Redesigning a nanobody loop against ribosomal protein L24

The target is the 50S ribosomal protein L24 from Bertelyvirus, or possibly one domain of it. L24 is a protein of the large ribosomal subunit.

Target sequence: MSPTEVKKKIKVGSRVRIRKGTPVFAEGHGDKPVRTVARPSWVNVNTLTPRGKVGWIGSGNKQYLVAIGAIEDMEDFS

The site lies mostly on strands, which supply G13, S14, R15, R35, V37, S41, W42, V43, N44, N46, W56, I57, G58, S59, N61, Q63, Y64 and E75. Loops add K11, V12, F77 and S78. The surface is mixed: basic at K11, R15 and R35, aromatic at W42, W56, Y64 and F77, and polar along the asparagines and S59.

The binder is a nanobody, numbered sequentially along the chain rather than by an antibody scheme.

Starting binder sequence: QVQLVESGGGLVQPGGSLRLSCAASGSSISGSNVGWYRQAPGKQRELVAHISSSGSTLYADSVKGRFTISRDNAKNTVYLQMNSLKPEDTAVYYCNEYRIYGDDDTGYDPNTSNSWGQGTQVTVSS

Predicted complex (target, then binder):
């Protein structure tokens, strides 16, 4: 999907695919990434920030963030 | 195939309480992460509360101290206790369950479950 289509359709509750190589950030870790996505991976979006970040909750209730431009595909939610 | 049914919504005065239930059928939710979300008219759906498969909880700042999420795996049900309700809590409340395969804290296998209920209306009005 194009970045423009993702921005139009993405909502909290969307299931989205993050492209390989994407730097992943975590709440409380500042602007340093905590890891890089090793393979294209699906997440359930629970946060959309005004600065264009997409967030999900991992194990242990840690919140992770990537840039919205890292979303390469999504399931049709609505 | 997991099916989720929300219940417990209704009309309540400010300051009142409601308990929402998310009842699952078709499969056990004991291995699932479950979230309560809400959507008010004209607004985006937002996370309200989240409970992991291990029982760890997380709350939106706007509900912290007023709402409590809990799970009863034996009854295949997740609850949201909502106290000190305000008019701004008016919304349709949805539950969602999903599973993680493996222990990866980032990115999920596309084969993970992802299920949503149809929602229950909560209206807080004087």
């Amino acid at each position: 999907m194009s970045p423009t289509e993702v921005k139009k359709k993405i909502k909290v509750g969307s299931r989205v695919r993050i492209r390989k190589g994407t730097p992943v950030f975590a709440e409380g870790h500042g602007d340093k990434p905590v890891r890089t996505v090793a393979r294209p991976s699906w997440v359930n979006v629970n946060t959309l920030t005004p600065r264009g970040k997409v967030g999900w909750i991992g194990s242990g209730n840690k919140q992770y963030l990537v840039a919205i431009g890292a979303i390469e595909d999504m399931e049709d939610f609505s | 195939q997991v099916q989720l049914v929300e219940s417990g919504g209704g009309l309540v005065q400010p300051g009142g309480s409601l308990r929402l239930s998310c009842a699952a059928s078709g499969s056990s939710i004991s291995g699932s992460n479950v979230g309560w979300y809400r959507q008010a008219p004209g607004k985006q759906r937002e996370l309200v509360a989240h409970i992991s498969s291990s029982g760890s909880t997380l709350y939106a700042d706007s509900v912290k101290g007023r709402f409590t999420i809990s799970r009863d795996n034996a009854k295949n049900t997740v609850y949201l206790q909502m106290n000190s309700l305000k008019p701004e809590d008016t919304a349709v409340y949805y539950c969602n369950e999903y599973r993680i395969y493996g222990d990866d804290d980032t990115g999920y296998d596309p084969n993970t479950s992802n299920s949503w209920g149809q929602g229950t209306q909560v209206t807080v009005s004087s």

In the starting model, CDR2 lies near the target's I57 and N61, while the long CDR3 runs from I57 and S59 past W56 and W42 to R15. Framework residues Y37, R45, L47 and W116 touch the edge of the site. Structures and outcomes here are all computed: a structure prediction model's own rating of the interface, not a laboratory assay, settles each verdict.

Trial 1 combines S52R in CDR2 with Y98F in CDR3. The pair is predicted to be harmful, so the parent stays. In the parent, S52 only grazes the target's N61, while the Y98 side chain hydrogen-bonds to the backbone of I57. The model gives the variant no reliable placement. Phenylalanine has no hydroxyl with which to make the Y98 bond, which probably matters, though the much larger, charged R52 arrives at the same time.

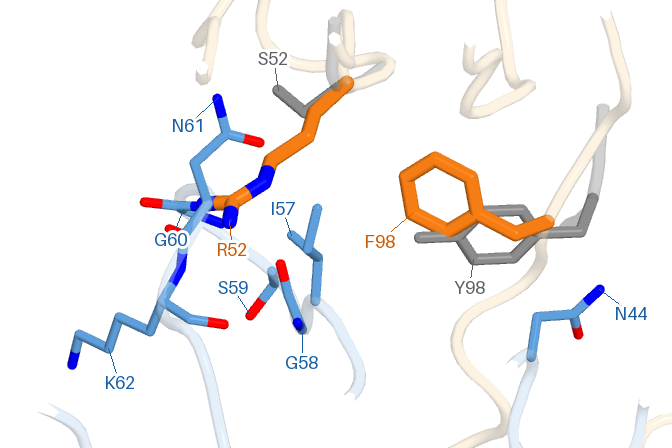
S52R/Y98F laid onto the earlier design's pose, with target residues N44, I57, S59 and N61 among those drawn; the old side chains are gray, the new ones orange and the target's residues blue. In every panel, a dashed line is a polar contact in that particular model; the discussion ignores those that don't recur across predictions.

Trial 2 joins S56L in CDR2 to Y108K and N111S in CDR3. By the model, this triple variant is less likely to bind, and the parent is kept. S56 had rested against N61 and bonded to it through its backbone, Y108 had lain on the target's W42 and V43, and N111 had no lasting contact. None of these residues is placed with confidence afterward. One likely problem is K108, which puts a charge where an aromatic ring had met a largely hydrophobic patch.

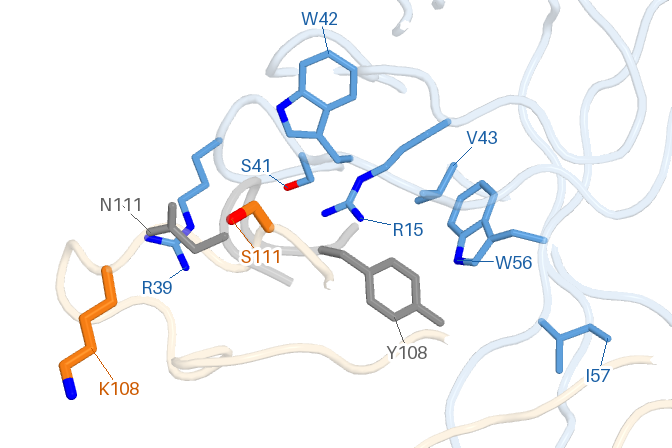
Y108K/N111S laid onto the earlier design's pose, with target residues R15, W42, V43 and W56 among those drawn.

Trial 3 makes a single substitution at the same CDR3 position, Y108Q. It is predicted to be harmless, with no real change in either direction, and the parent is not replaced. The tyrosine's packing against W42 and V43 goes, but Q108 pairs backbone to backbone with W42. That new bond may make up for the lost ring, and glutamine, unlike lysine, is uncharged.

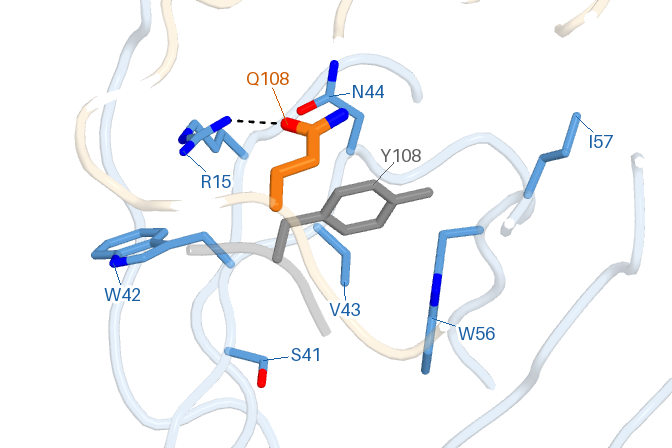
Y108Q beside target residues R15, W42, V43 and W56, among others.

Trial 4 puts tyrosines at two CDR3 positions, D105Y and N114Y. The combination is expected to hurt binding, and the parent remains. The D105 side chain had hydrogen-bonded to S59, including its backbone, and to Y64; N114 had rested on R15 and bonded to N44. Neither tyrosine gets a trustworthy position. A plausible reason is that both replacements are much bulkier than the polar side chains they displace, but the trial can't say which one does the damage.

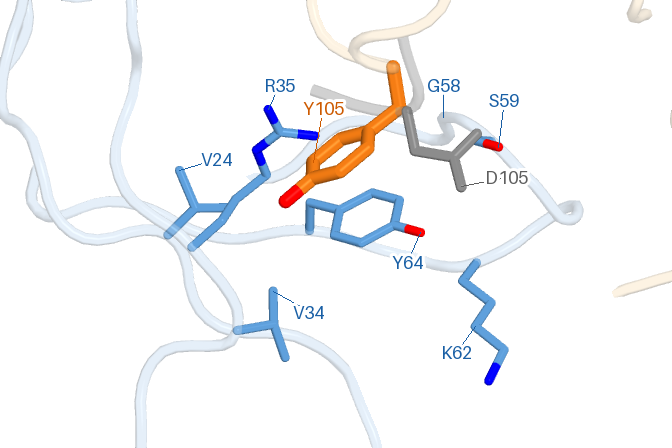
D105Y beside target residues R35, G58, S59 and Y64, among others.

Trial 5 pairs S56L in CDR2 with T112Y in CDR3. The model sees these two as harmless, and the parent carries on unchanged. L56 keeps the backbone hydrogen bond to N61 and now touches G60 as well. Y112, like T112 before it, only brushes R15, and N114 loses its packing on R15. Since the bond at position 56 comes from the backbone, it can probably survive a change of side chain.

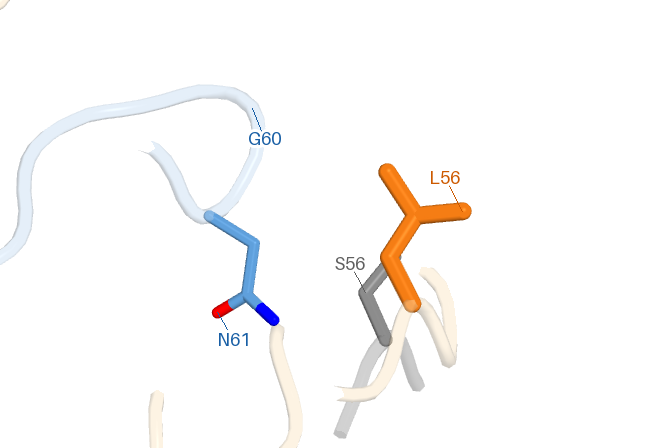
S56L beside target residues G60 and N61.

Trial 6 changes three positions: S56P in CDR2, and G107F and Y108I in CDR3. Together they are predicted to be helpful, and the triple variant becomes the new parent. P56 keeps the backbone bond to N61 but not the side-chain packing there. G107 had made only slight contact with W42, V43 and W56, whereas F107 lies against S41, V43 and W56. I108 still covers W42 and V43, reaches R15, and pairs backbone to backbone with W42. The added hydrophobic surface in CDR3 is a reasonable explanation, though the three substitutions are not separated.

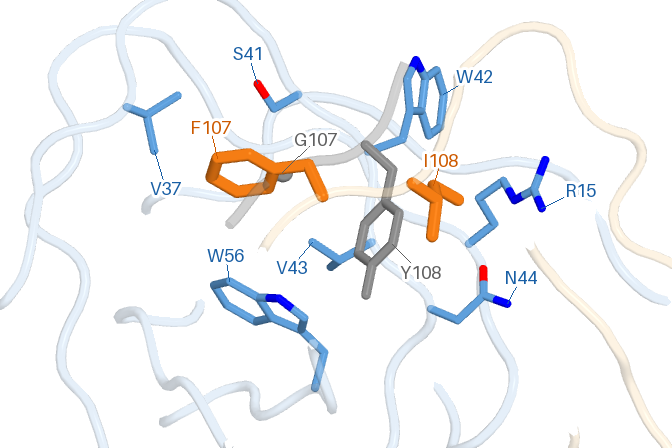
G107F/Y108I beside target residues R15, S41, W42, V43 and W56, among others.

Trial 7 tests L58M in CDR2 with D104G in CDR3. This pair is predicted to be strongly harmful, and the parent holds. L58 had packed against N61 and Q63, and D104 had formed a salt bridge with the target's R35. The model loses confidence in both places. Glycine cannot replace the acid's charge, so the missing salt bridge is the likelier cause, but L58M is not cleared.

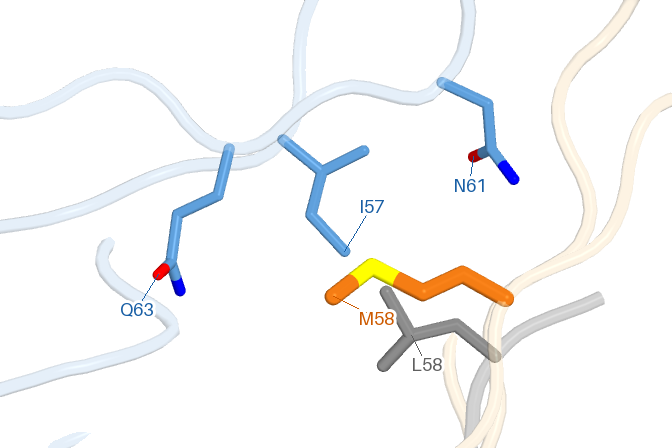
L58M beside target residues I57, N61 and Q63.

Trial 8 is a single CDR3 substitution, S113A. It is more likely to bind, by the model, and is carried forward as the parent. This is not obvious from position 113 itself, where the backbone hydrogen bond to R15 gives way to a glancing contact. Elsewhere, Y37 gains a bond to N44 and D105 gains one to S59. Those gains may outweigh the local loss, but why alanine should bring them about is not clear from the contacts.

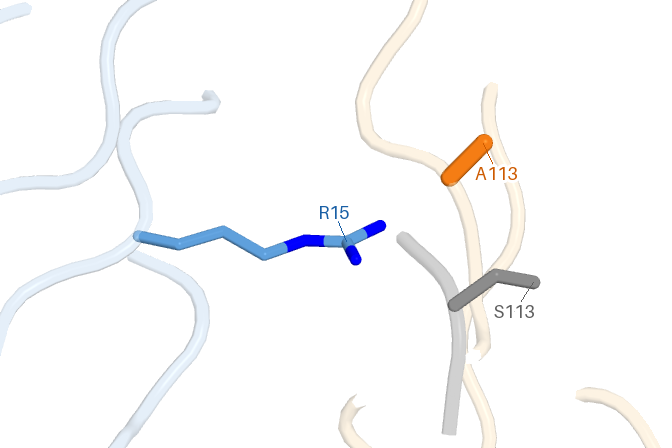
S113A beside target residue R15.

Trial 9 shortens a CDR3 side chain with Y98A. The substitution is predicted to be severely harmful, and the parent stays in place. In this parent, Y98 rests on N44 and hydrogen-bonds to N46. Alanine has neither the ring nor the hydroxyl, and the model no longer finds a dependable arrangement. Because this is a lone substitution, the loss can be traced to the tyrosine side chain.

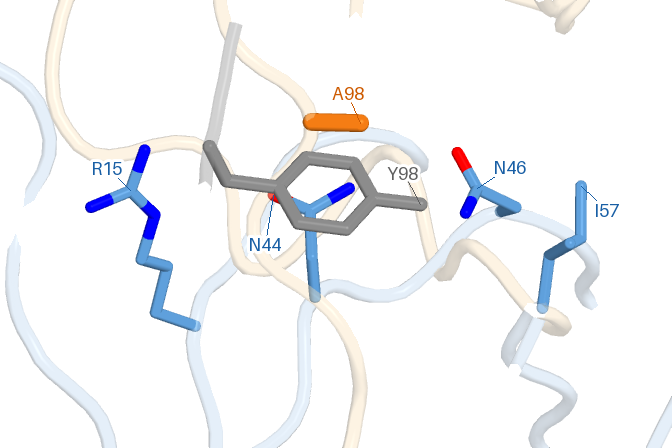
Y98A laid onto the earlier design's pose, with target residues R15, N44, N46 and I57.

Trial 10 returns CDR2 position 56 to serine with P56S and adds D105E in CDR3. The pair is expected to hurt, and the parent is retained. S56 keeps the backbone bond to N61. E105 still meets S59, now through backbone pairing and packing, but loses the side-chain bonds to S59 and Y64 and the contacts with W56 and G58. Bonds also disappear from Y37 to N44 and from E97 to R15, while N96, I100 and T106 gain contacts. Glutamate has the same charge but is longer, which may disturb the fit.

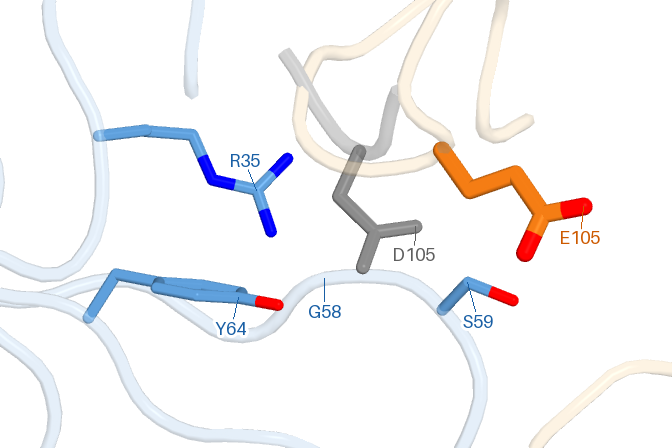
D105E beside target residues R35, G58, S59 and Y64.

Trial 11 changes three CDR3 residues: I100F, D105R and T106K. The set is predicted to be heavily harmful, leaving the parent as it was. I100 had touched G58, D105 had bonded with W56, S59 and Y64, and T106 had lain against V43 and W56. All three lose a reliable placement. Reversing the charge at 105, where an acid had made several hydrogen bonds, is one probable cause among three candidates.

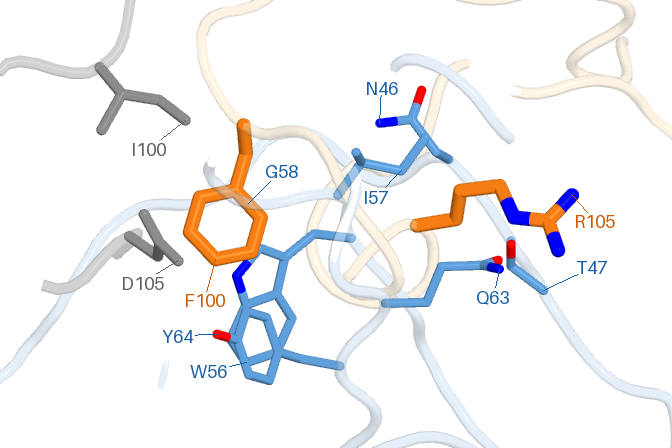
I100F/D105R laid onto the earlier design's pose, with target residues W56, I57, G58 and Y64 among those drawn.

Trial 12 again makes P56S in CDR2, this time with Y101D in CDR3. Together they are predicted to be helpful by a wide margin, and the double variant becomes the parent. S56 keeps its backbone bond to N61 and regains packing there. Position 101 has no lasting target contact before or after. Nearby, I100 packs on S59, D105 pairs with the backbone of S59 while losing a side-chain bond to it, and T106 reaches R35. These shifts are modest beside the size of the gain, so the contacts do not fully explain it.

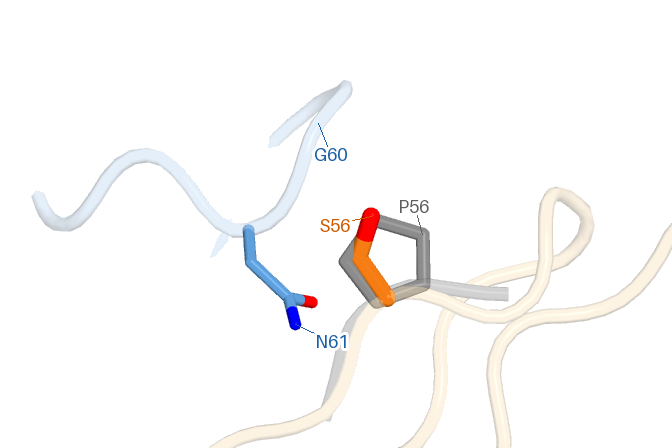
P56S beside target residues G60 and N61.

Trial 13 combines F107Q and N114S, both in CDR3. This variant is far less likely to bind, by the model, and the parent is kept. F107 had lain across R35, V37, S41, V43 and W56; Q107 offers only a hydrogen bond to R39. N114 had packed on R15 and F77 and bonded to S78, while S114 just skims R15 and F77. The D104 salt bridge with R35 also goes, despite new D105 contacts with W56, G58 and S59. Replacing a broad aromatic side chain with a polar one probably costs much of the packing.

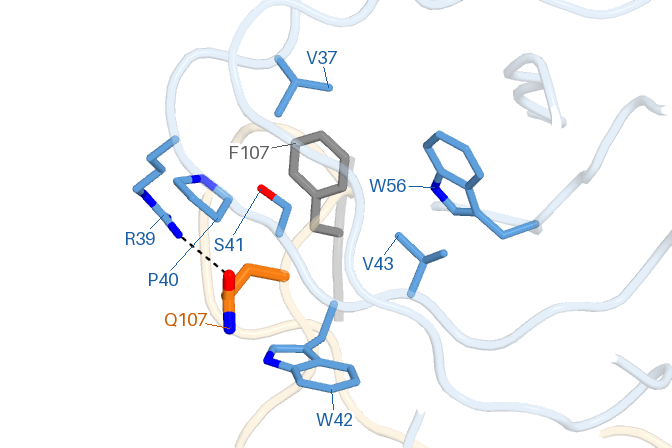
F107Q beside target residues V37, R39, S41, V43 and W56, among others.

Trial 14 introduces Y98R, D105W and T106S in CDR3. The three are predicted to be very harmful as a group, so the parent continues. Y98 had rested on N44, D105 had paired with S59, and T106 had contacted R35, W56 and Y64. No replacement is placed reliably. Tryptophan is far larger than aspartate and lacks its charge, a likely difficulty at 105, but the other two changes are not ruled out.

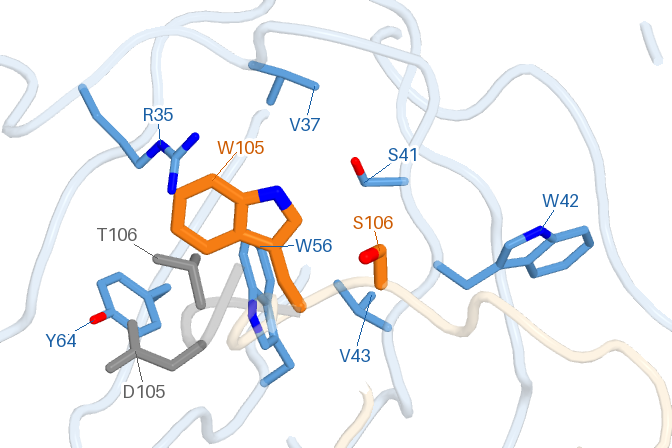
D105W/T106S laid onto the earlier design's pose, with target residues R35, V43, W56 and Y64 among those drawn.

Trial 15 brings in three charged residues: S56D in CDR2, with I100K and S115E in CDR3. The outcome is predicted to be sharply harmful, and the parent survives. S56 had held N61, I100 had packed on G58 and S59, and S115 had made only marginal contact with S78. The model cannot settle the new arrangement. Lysine at 100 replaces a hydrophobic contact with a charge, which may contribute, though the trial does not isolate it.

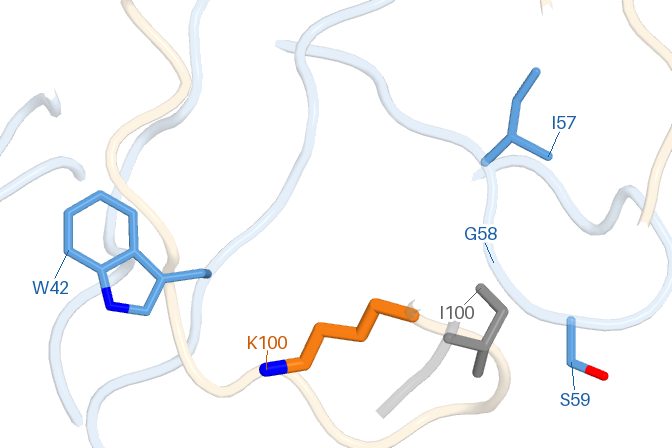
I100K laid onto the earlier design's pose, with target residues W42, I57, G58 and S59.

Trial 16 makes one CDR3 substitution, F107L. It is expected to hurt badly, and the parent is unchanged. L107 touches only S41, losing R35, V37, V43 and W56. T106 also loses its hydrogen bond to R35, although D105 gains one to Y64. Leucine is hydrophobic too, so what seems to be missing is the phenylalanine's larger, aromatic surface.

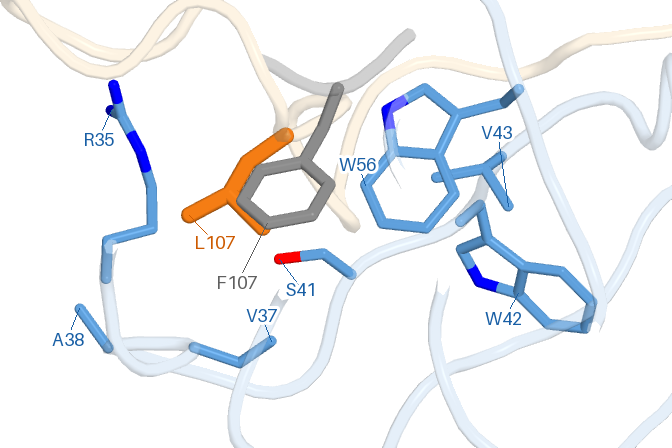
F107L beside target residues R35, V37, S41, V43 and W56, among others.

Trial 17 makes D105E alone in CDR3. It is predicted to be harmless, essentially level with the parent, which is not replaced. E105 keeps both the backbone pairing and the packing with S59, and R45 no longer sits close to the like-charged K11. Keeping the acid probably keeps the local chemistry much the same.

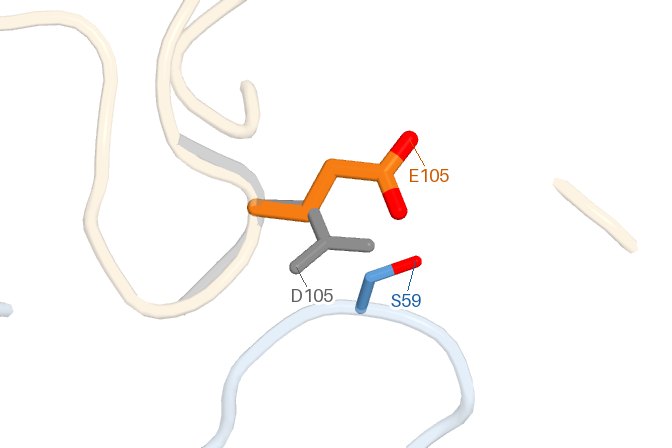
D105E beside target residue S59.

The best design overall is therefore the double variant from trial 12. It differs from the start by Y101D, G107F, Y108I and S113A, with serine back at 56, and is predicted to be a much better binder than the start.

Final binder sequence: QVQLVESGGGLVQPGGSLRLSCAASGSSISGSNVGWYRQAPGKQRELVAHISSSGSTLYADSVKGRFTISRDNAKNTVYLQMNSLKPEDTAVYYCNEYRIDGDDDTFIDPNTANSWGQGTQVTVSS

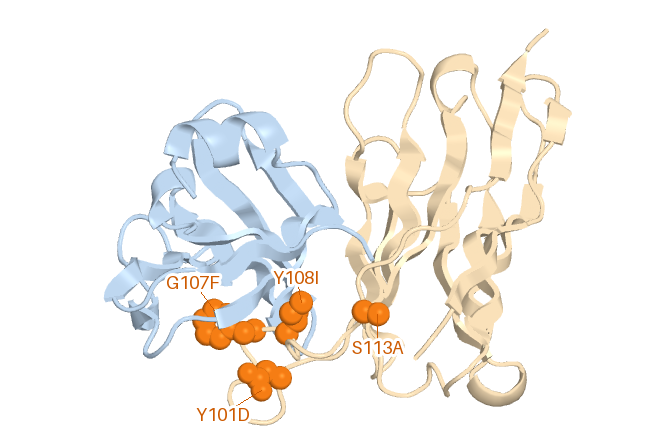
The whole final complex, with the target in pale blue, the binder in pale orange and the side chains that differ from the start as orange spheres.

For this target, the predictions favor a CDR3 that lays hydrophobic surface over W42, V43 and W56. Position 107 is the clearest case: phenylalanine is preferred to leucine in a direct test, and glutamine fares badly in company. At 108, isoleucine belongs to a successful set and glutamine is tolerated, while lysine appears only in a losing one. Y98 should keep its full side chain, since alanine alone is very costly and the phenylalanine and arginine variants also lose, though with partners.

Around S59, an acid suits position 105. Aspartate and glutamate rate alike in the final background, while tyrosine, arginine and tryptophan occur only in losing combinations. D104 is worth keeping for its salt bridge with R35, with the caution that its only test also changed L58. I100, T106 and N114 make useful contacts too, and every variant that alters them does worse, but never on its own.

Position 56 mainly needs to preserve its backbone bond to N61, which serine, proline and leucine can all do; aspartate there is untested alone. Alanine at 113 is favored by itself, and aspartate at 101 comes with the largest gain, shared with P56S and not explained by contacts. What the predictions advise against is trimming Y98 or F107, and, less certainly, placing a positive charge at 100, 105 or 108.